Engineer: The target is a DUF6894 domain-containing protein from Methylobacterium durans: MGRYFFDLHEDDLTISDTVGEDLADRENAGHRASYILTQIAGDAPLTDGGKRLSATVRDEANRIVFTATLNIVGEWGELGTEPFG

The starting design is a 93-residue minibinder: DVSGAVFLLIIQRRAKRMPKARKAFVEALKEVAKEIDEKEEKLKELIRHIAELIEKDAEALEEIFEKYGSELAEIAEKHKGTLSEIIEKALSQ

This is the structural model for those sequences.
């Protein structure tokens, strides 16, 4: 059991977690970091150029124990039959 | 299921990135203030004050979460249903 803090990074935005959450171990904290990223990623539409997000997990000693990075790259496909040879 | 603290971390990011989410968070806090027992007037007043600060200035969000994060996390833990309902509806259009 330990307390873990989740700092979020998105372009020029950084959000520091000052509250934290008690979790059984650092593996559970890593899963939590991944969950947080998936929730945030769903808030914006995908476009060419993509989206990059990261979450850094700190313990009570302020040590980084895990970093998750999510990079989404999307590309629209071509529609139907092409007019060229 | 996530704790009130993690729920708020997600909301803080949404409110900083999305004006609609900030407005929804303000509305949700005002509704939560109505749900808080009249015997807890100091807590109701704090929540209304926080909502007013966020409404006036989006840049105040970081300072508010630094100063009141623990109180907000406890409120989110107890009132997650109300907060989520209002915010999710606003974000889904």
């Amino acid at each position: 059991m330990g307390r873990y803090f989740f700092d979020l990074h998105e372009d020029d935005l950084t959000i520091s977690d000052t509250v934290g959450e008690d979790l059984a171990d650092r593996e559970n904290a890593g899963h939590r970091a991944s969950y947080i990223l998936t929730q945030i990623a769903g808030d914006a539409p995908l476009t060419d150029g993509g989206k990059r997000l990261s979450a850094t997990v700190r313990d009570e000693a302020n040590r980084i124990v895990f970093t998750a990075t999510l990079n989404i790259v999307g590309e629209w496909g071509e529609l139907g039959t092409e007019p060229f040879g | 299921d996530v704790s009130g603290a993690v729920f708020l971390l997600i909301i803080q990011r949404r409110a900083k990135r999305m004006p609609k989410a900030r407005k929804a968070f303000v509305e949700a806090l005002k509704e939560v203030a109505k749900e808080i027992d009249e015997k807890e007037e100091k807590l109701k007043e704090l929540i209304r004050h926080i909502a007013e600060l966020i409404e006036k200035d989006a840049e105040a969000l970081e300072e508010i979460f630094e100063k009141y994060g623990s109180e907000l996390a406890e409120i989110a833990e107890k009132h997650k249903g109300t907060l989520s309902e209002i915010i999710e509806k606003a974000l889904s259009q």

How does it sit on the target?

Analyst: The binder's first helix lies between a target helix, bearing Arg32, Ile36, Gln39, Ile40 and Asp43, and target strands bearing Phe6, Leu8, Glu10, Leu13 and Ile15. Binder Val6, Leu9 and Ile10 supply nonpolar packing, while its Arg13, Arg14 and Arg17 meet acidic groups. The binder's fourth helix touches target Val19. All structures and binding effects here are calculated, with none measured.

Engineer: Binder Arg13 forms salt bridges with target Glu10 and Asp43 and packs against Ile15 and Ile40. What does R13Y do?

Analyst: It is predicted to strengthen binding, and this variant becomes the reference. The tyrosine hydrogen-bonds to target Glu10 and packs against Glu10, Leu13, Ile15 and Ile40. Its ring probably suits these largely nonpolar surroundings while its hydroxyl satisfies the acid, enough to offset the lost salt bridges, including those from binder Arg17 to target Asp11 and Asp12.

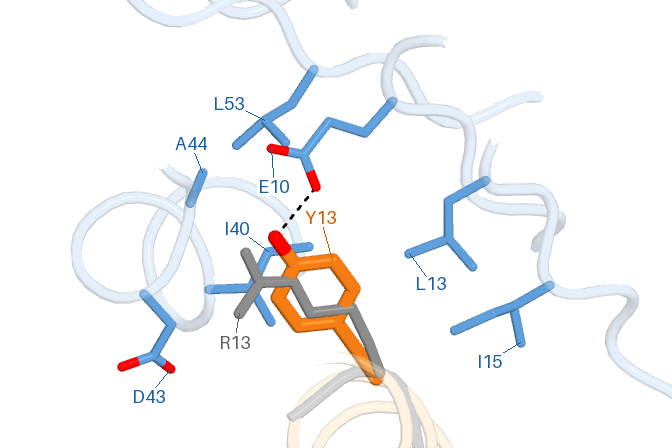
R13Y near target Glu10, Leu13, Ile15 and Ile40, with the old side chain gray, the new one orange and target residues blue. In every panel, a dashed line is a polar contact in that particular model; the text follows the consensus of the predictions, so the two can differ.

Engineer: What about K16M? Binder Lys16 rests on target Leu13 and Ile15.

Analyst: The edit is predicted to be neutral, so the reference stays. Methionine touches the same residues, apparently doing what the hydrocarbon part of lysine already does.

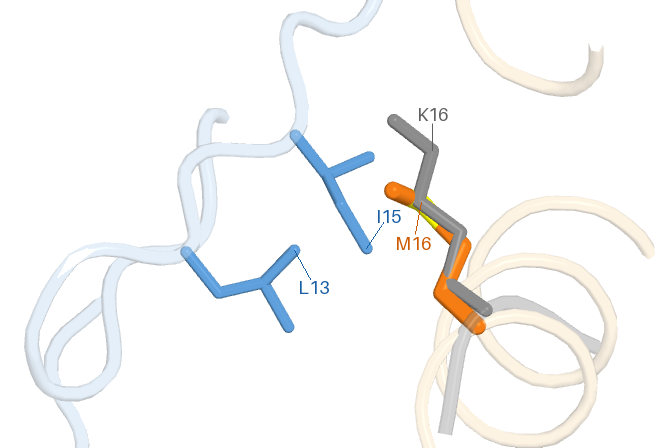
K16M beside target Leu13 and Ile15.

Engineer: Binder Arg17 pairs with target Glu10 and contacts Leu13 and Pro45. How does R17K fare?

Analyst: Lysine is predicted to be tolerated, but is not carried forward. It loses target Pro45 while retaining the Glu10 salt bridge and Leu13 packing, suggesting that either long, positive side chain can serve.

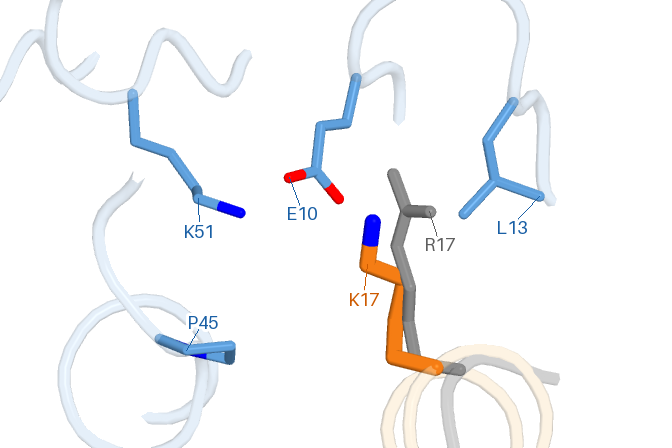
R17K with target Glu10, Leu13 and Pro45.

Engineer: Take L9Y, Q12H and E66K together. Binder Leu9 packs against target Phe6, Leu8 and Asp17, binder Gln12 against Ile15, and binder Glu66 only grazes Thr18.

Analyst: The combination is predicted to destabilize the complex and is dropped. Tyr9 adds hydrogen bonds to the backbone of target Phe6 and Leu8 and reaches Ile15 and Ile36, while His12 and Lys66 keep their predecessors' contacts. However, binder Ser3 and Ala5 stop packing on target Glu21 and Val19. The larger ring may shift the helix, though no edit can be singled out.

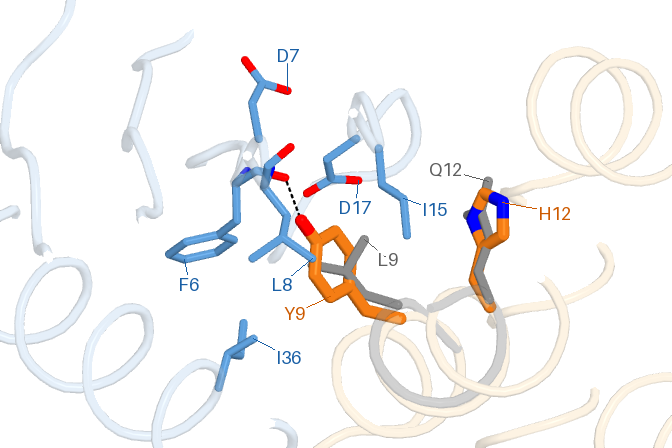
L9Y and Q12H near target Phe6, Leu8, Ile15, Asp17 and Ile36.

Engineer: And L9P alone, replacing that same leucine against target Phe6, Leu8 and Asp17?

Analyst: Proline is expected to reduce affinity, so leucine stays. The new residue hardly reaches those partners, and binder Ala5 loses target Val19. Proline is short and lacks the backbone NH that a helix uses for hydrogen bonding, so both packing and helix geometry probably suffer.

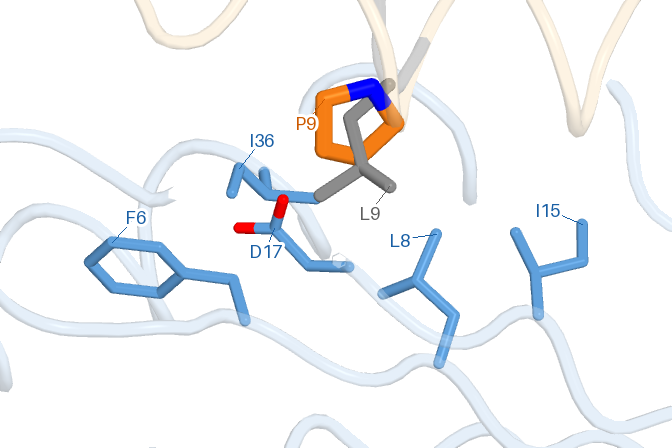
L9P facing target Phe6, Leu8 and Asp17.

Engineer: Back at binder Lys16, which lies on target Leu13 and Ile15, what comes of K16N?

Analyst: This edit is predicted to be advantageous, and it joins R13Y in the reference. Asparagine touches only target Leu13, so the contacts do not explain the gain. Removing the positive charge seems insufficient too, since methionine also does that.

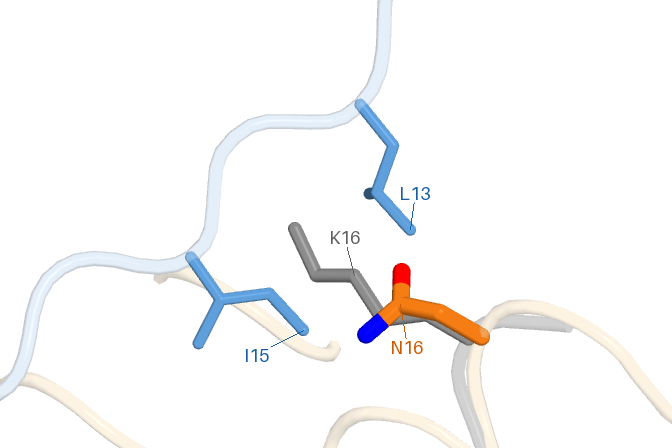
K16N next to target Leu13 and Ile15.

Engineer: Binder Arg14 makes a salt bridge with target Asp43 and a hydrogen bond to the Gln39 backbone. What happens with R14N?

Analyst: Here the change is predicted to weaken binding, and arginine is retained. Asparagine hydrogen-bonds to target Asp43 and packs against it, but no longer bonds to Gln39. A short, neutral amide is probably a poor substitute for a full charge beside that acid.

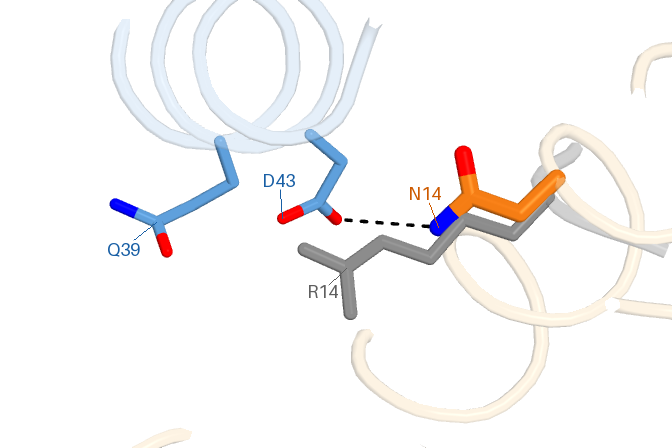
R14N with target Gln39 and Asp43.

Engineer: Consider D1S, A58P and F65M together. Binder Asp1 and Ala58 have no lasting contact with the target, and binder Phe65 just brushes target Thr18.

Analyst: The set is predicted to stabilize the complex, and all of it enters the reference. Ser1 and Pro58 still make no lasting contact, while the Met65 backbone hydrogen-bonds to target Thr18. Binder Leu9 gains packing on target Asp17, and binder Ala73 slips away from Val19. The fourth helix may settle differently, but the credit belongs to the group.

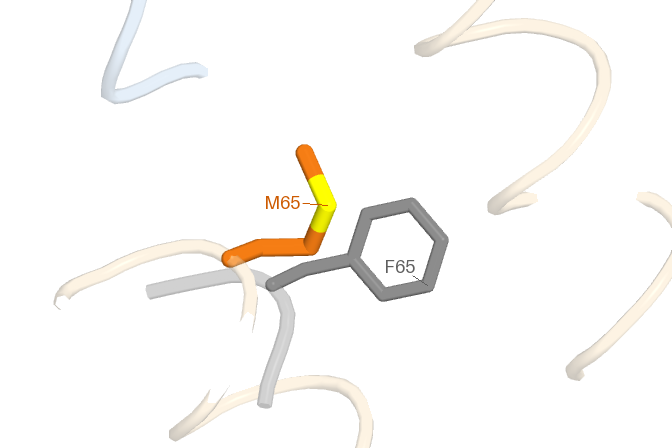
F65M in the binder, with no target residue near enough to be drawn.

Engineer: Binder Ala5 sits against target Val19. What is the effect of A5V?

Analyst: It is predicted to be deleterious and is set aside. Valine still meets target Val19, and binder Val6 gains Tyr35, but binder Ser3 and Leu9 lose their packing on target Glu21 and Leu8. The branched side chain may nudge the helix, at least with these neighbours.

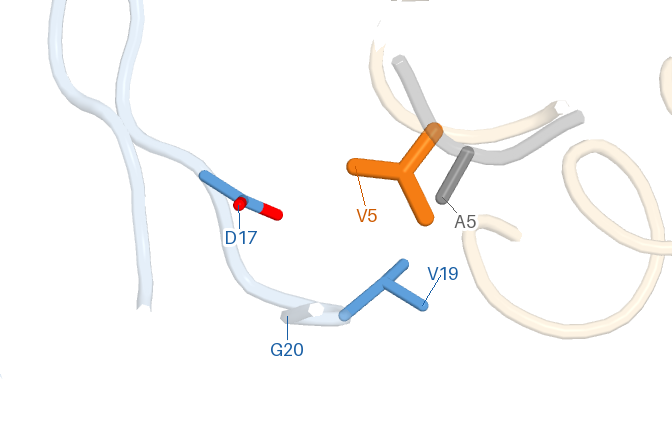
A5V near target Asp17, Val19 and Gly20.

Engineer: How about V2M, where binder Val2 leans on target Tyr35?

Analyst: Methionine is predicted to be tolerated, leaving the reference unchanged. It also packs on target Tyr35, so the extra length seems to add little. Binder Arg14 loses its bond to the target's Gln39 backbone, hinting that its salt bridge matters more.

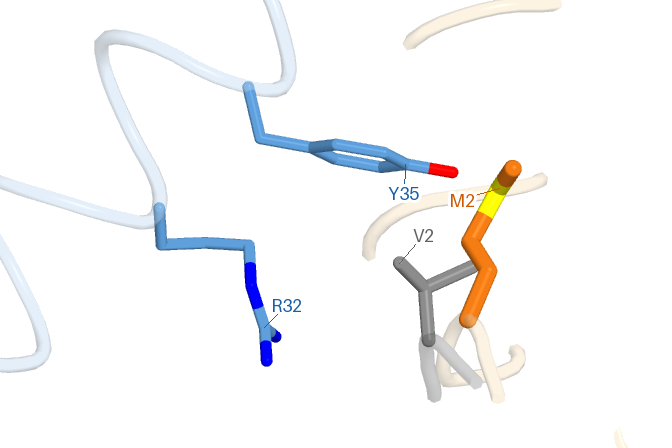
V2M beside target Arg32 and Tyr35.

Engineer: Another variant combines S3R, Q12L and A73Y. Binder Ser3 hydrogen-bonds to target Glu21 and packs on it, binder Gln12 touches Ile15, and binder Ala73 only skims Val19.

Analyst: This is predicted to be severely damaging, and none of it is kept. Arg3 forms a salt bridge with target Glu21, Leu12 packs on Ile15 and Tyr73 on Val19, while binder Leu9 loses target Leu8. Those contacts hardly account for so large a drop. Crowding by arginine or tyrosine is possible, but their effects cannot be separated.

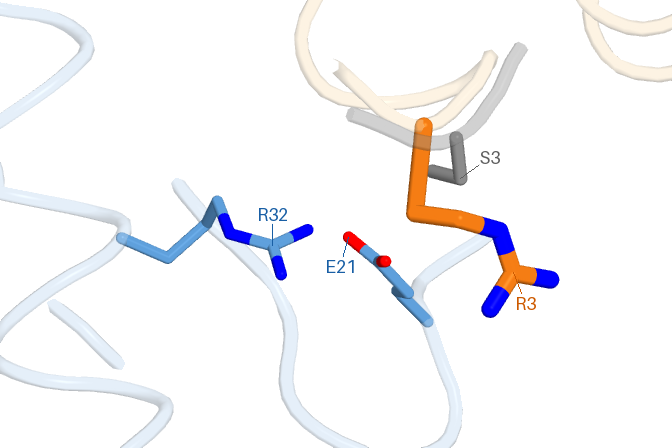
S3R with target Glu21 and Arg32.

Engineer: What if A5V comes with Q12M and G81E? Binder Ala5 and Gln12 contact target Val19 and Ile15 respectively, while binder Gly81 has no stable partner on the target.

Analyst: Together they are predicted to be neutral, so the reference holds. Val5 and Met12 keep those partners, and Glu81 finds none. Binder Leu9 again loses target Leu8, but binder Tyr13 gains Ala44 and binder Ala73 regains Val19. These additions may offset valine's cost, which appears to depend on context.

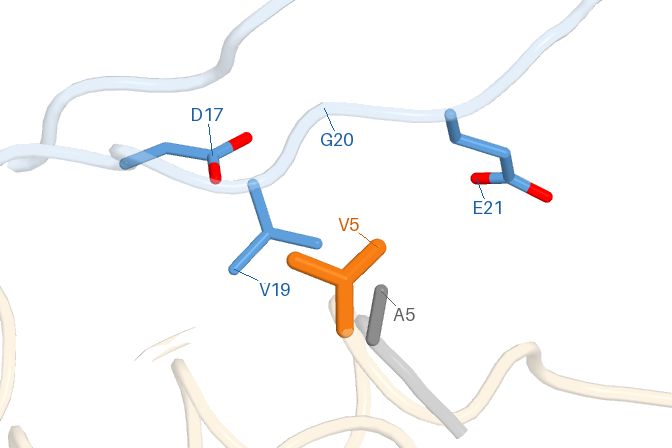
A5V among target Asp17, Val19, Gly20 and Glu21.

Engineer: Binder Arg17 now bonds to both the side chain and backbone of target Glu10 and packs on Leu13 and Pro45. What does R17H give?

Analyst: Histidine is expected to reduce affinity, so arginine remains. Only a hydrogen bond to target Glu10 is left. Histidine is shorter and mostly uncharged at neutral pH, so it probably lacks the reach and charge that arginine and lysine share.

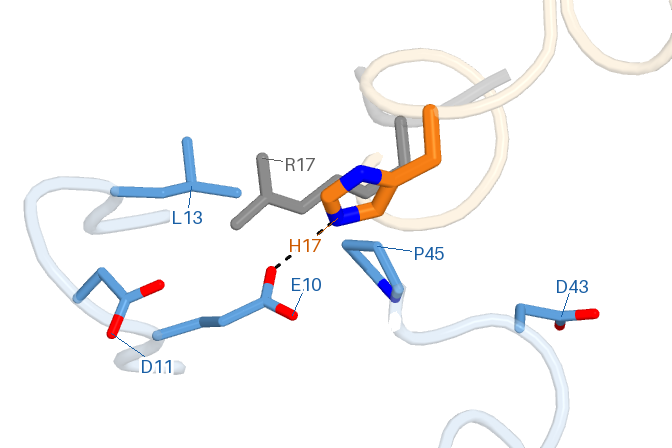
R17H near target Glu10, Leu13 and Pro45.

Engineer: And H49F? Binder His49, in the third helix, makes no persistent target contact.

Analyst: The swap is predicted to be neutral and is not adopted. Phenylalanine makes no persistent contact either, which fits a position outside the interface.

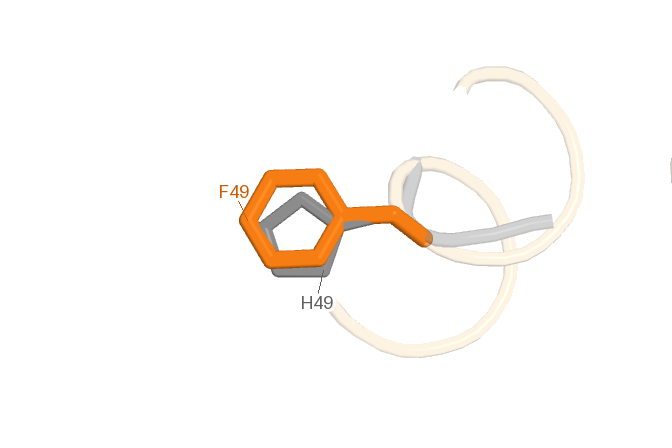
H49F in the binder, with no target residue close enough to show.

Engineer: What does Q12M do by itself, given that binder Gln12 packs on target Ile15?

Analyst: On its own it is predicted to be tolerated, with no change of reference. Methionine only grazes target Ile15, while binder Tyr13 picks up Ala44 and binder Ala73 picks up Val19. Snug packing from position 12 therefore seems dispensable.

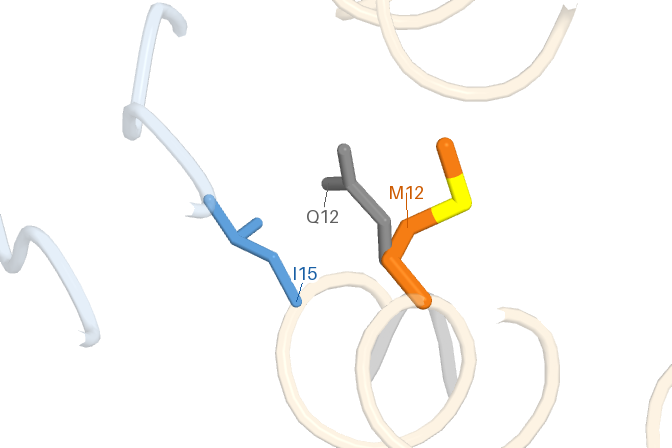
Q12M beside target Ile15.

Engineer: Now I10M, Y13I and R17Y together. Binder Ile10 packs on target Gln39 and Ile40. Binder Tyr13 hydrogen-bonds to target Glu10 and packs on it, Leu13, Ile15, Ile40 and Leu53. Binder Arg17 holds target Glu10 and touches Leu13 and Pro45.

Analyst: The variant is predicted to weaken binding sharply and is discarded. Met10 keeps only target Gln39. Ile13 packs on target Leu8, Ile15 and Ile40 but cannot hydrogen-bond to Glu10. Tyr17 does bond to Glu10 and reaches Ala44 and Pro45, yet supplies no salt bridge. Binder Met18 also loses target Asp43. Weaker pairing with Glu10 and thinner packing are plausible causes, though each edit's share is unknown.

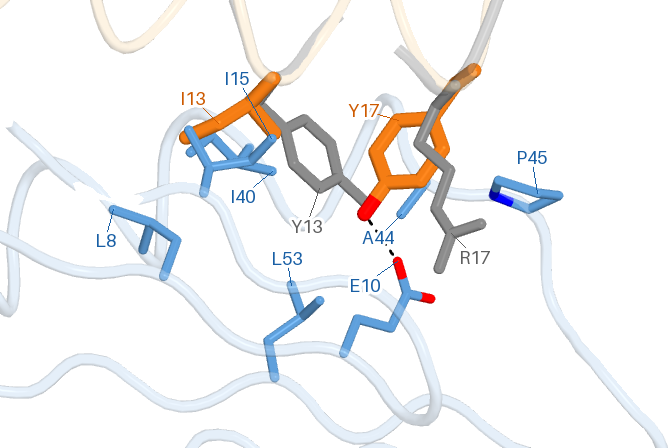
Y13I and R17Y with target Leu8, Glu10, Ile15, Ile40, Ala44 and Pro45.

Engineer: Binder Asn16 touches target Leu13. How does N16E compare?

Analyst: Glutamate is predicted to be neutral, and asparagine stays. It packs on target Leu13 and Ile15, as lysine and methionine do, so contact with Ile15 does not explain the preferences here.

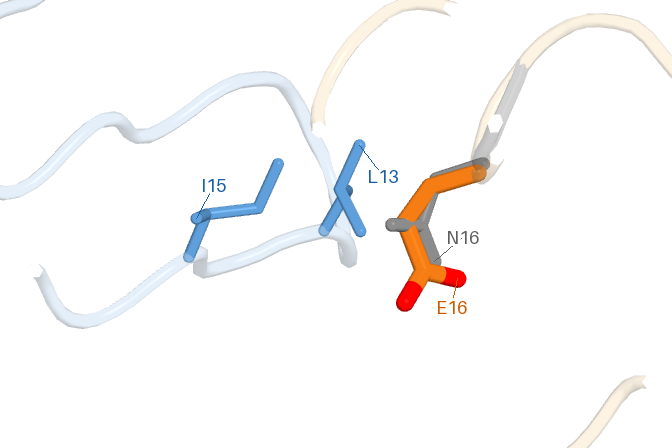
N16E alongside target Leu13 and Ile15.

Engineer: Which design is best overall?

Analyst: The one carrying D1S, R13Y, K16N, A58P and F65M. It is predicted to bind far more strongly than the start, with a confidently modelled interface. Its sequence is: SVSGAVFLLIIQYRANRMPKARKAFVEALKEVAKEIDEKEEKLKELIRHIAELIEKDPEALEEIMEKYGSELAEIAEKHKGTLSEIIEKALSQ

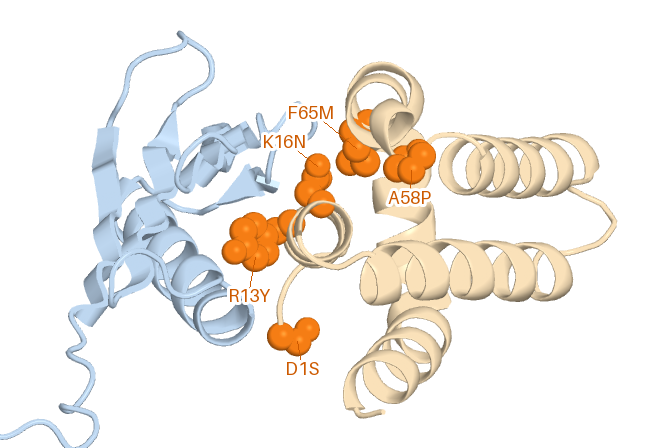
The final complex, with the target pale blue, the binder pale orange and side chains that differ from the start as orange spheres.

Engineer: So what does this target want from a binder?

Analyst: The predictions favor an intact first helix that combines nonpolar packing with partners for the target's acids. At binder position 13, they favor tyrosine, its ring among target Leu13, Ile15, Ile40 and Leu53 and its hydroxyl on Glu10. Position 17 suits arginine or lysine for that same glutamate, and position 14 suits arginine for target Asp43. Leucine fits position 9, against target Phe6 and Leu8. Binder Ser3, Val6 and Ile10 complete the face, though they are never varied alone.

Binder positions 2 and 12 accept methionine, and position 16 does best with asparagine or glutamate, for unclear reasons. Ser1, Pro58 and Met65 are supported only as a set, and alanine is the safer choice at position 5. The predictions argue against proline at 9, against short, uncharged replacements at 14 and 17, and against trusting a bulkier side chain simply because it adds contacts.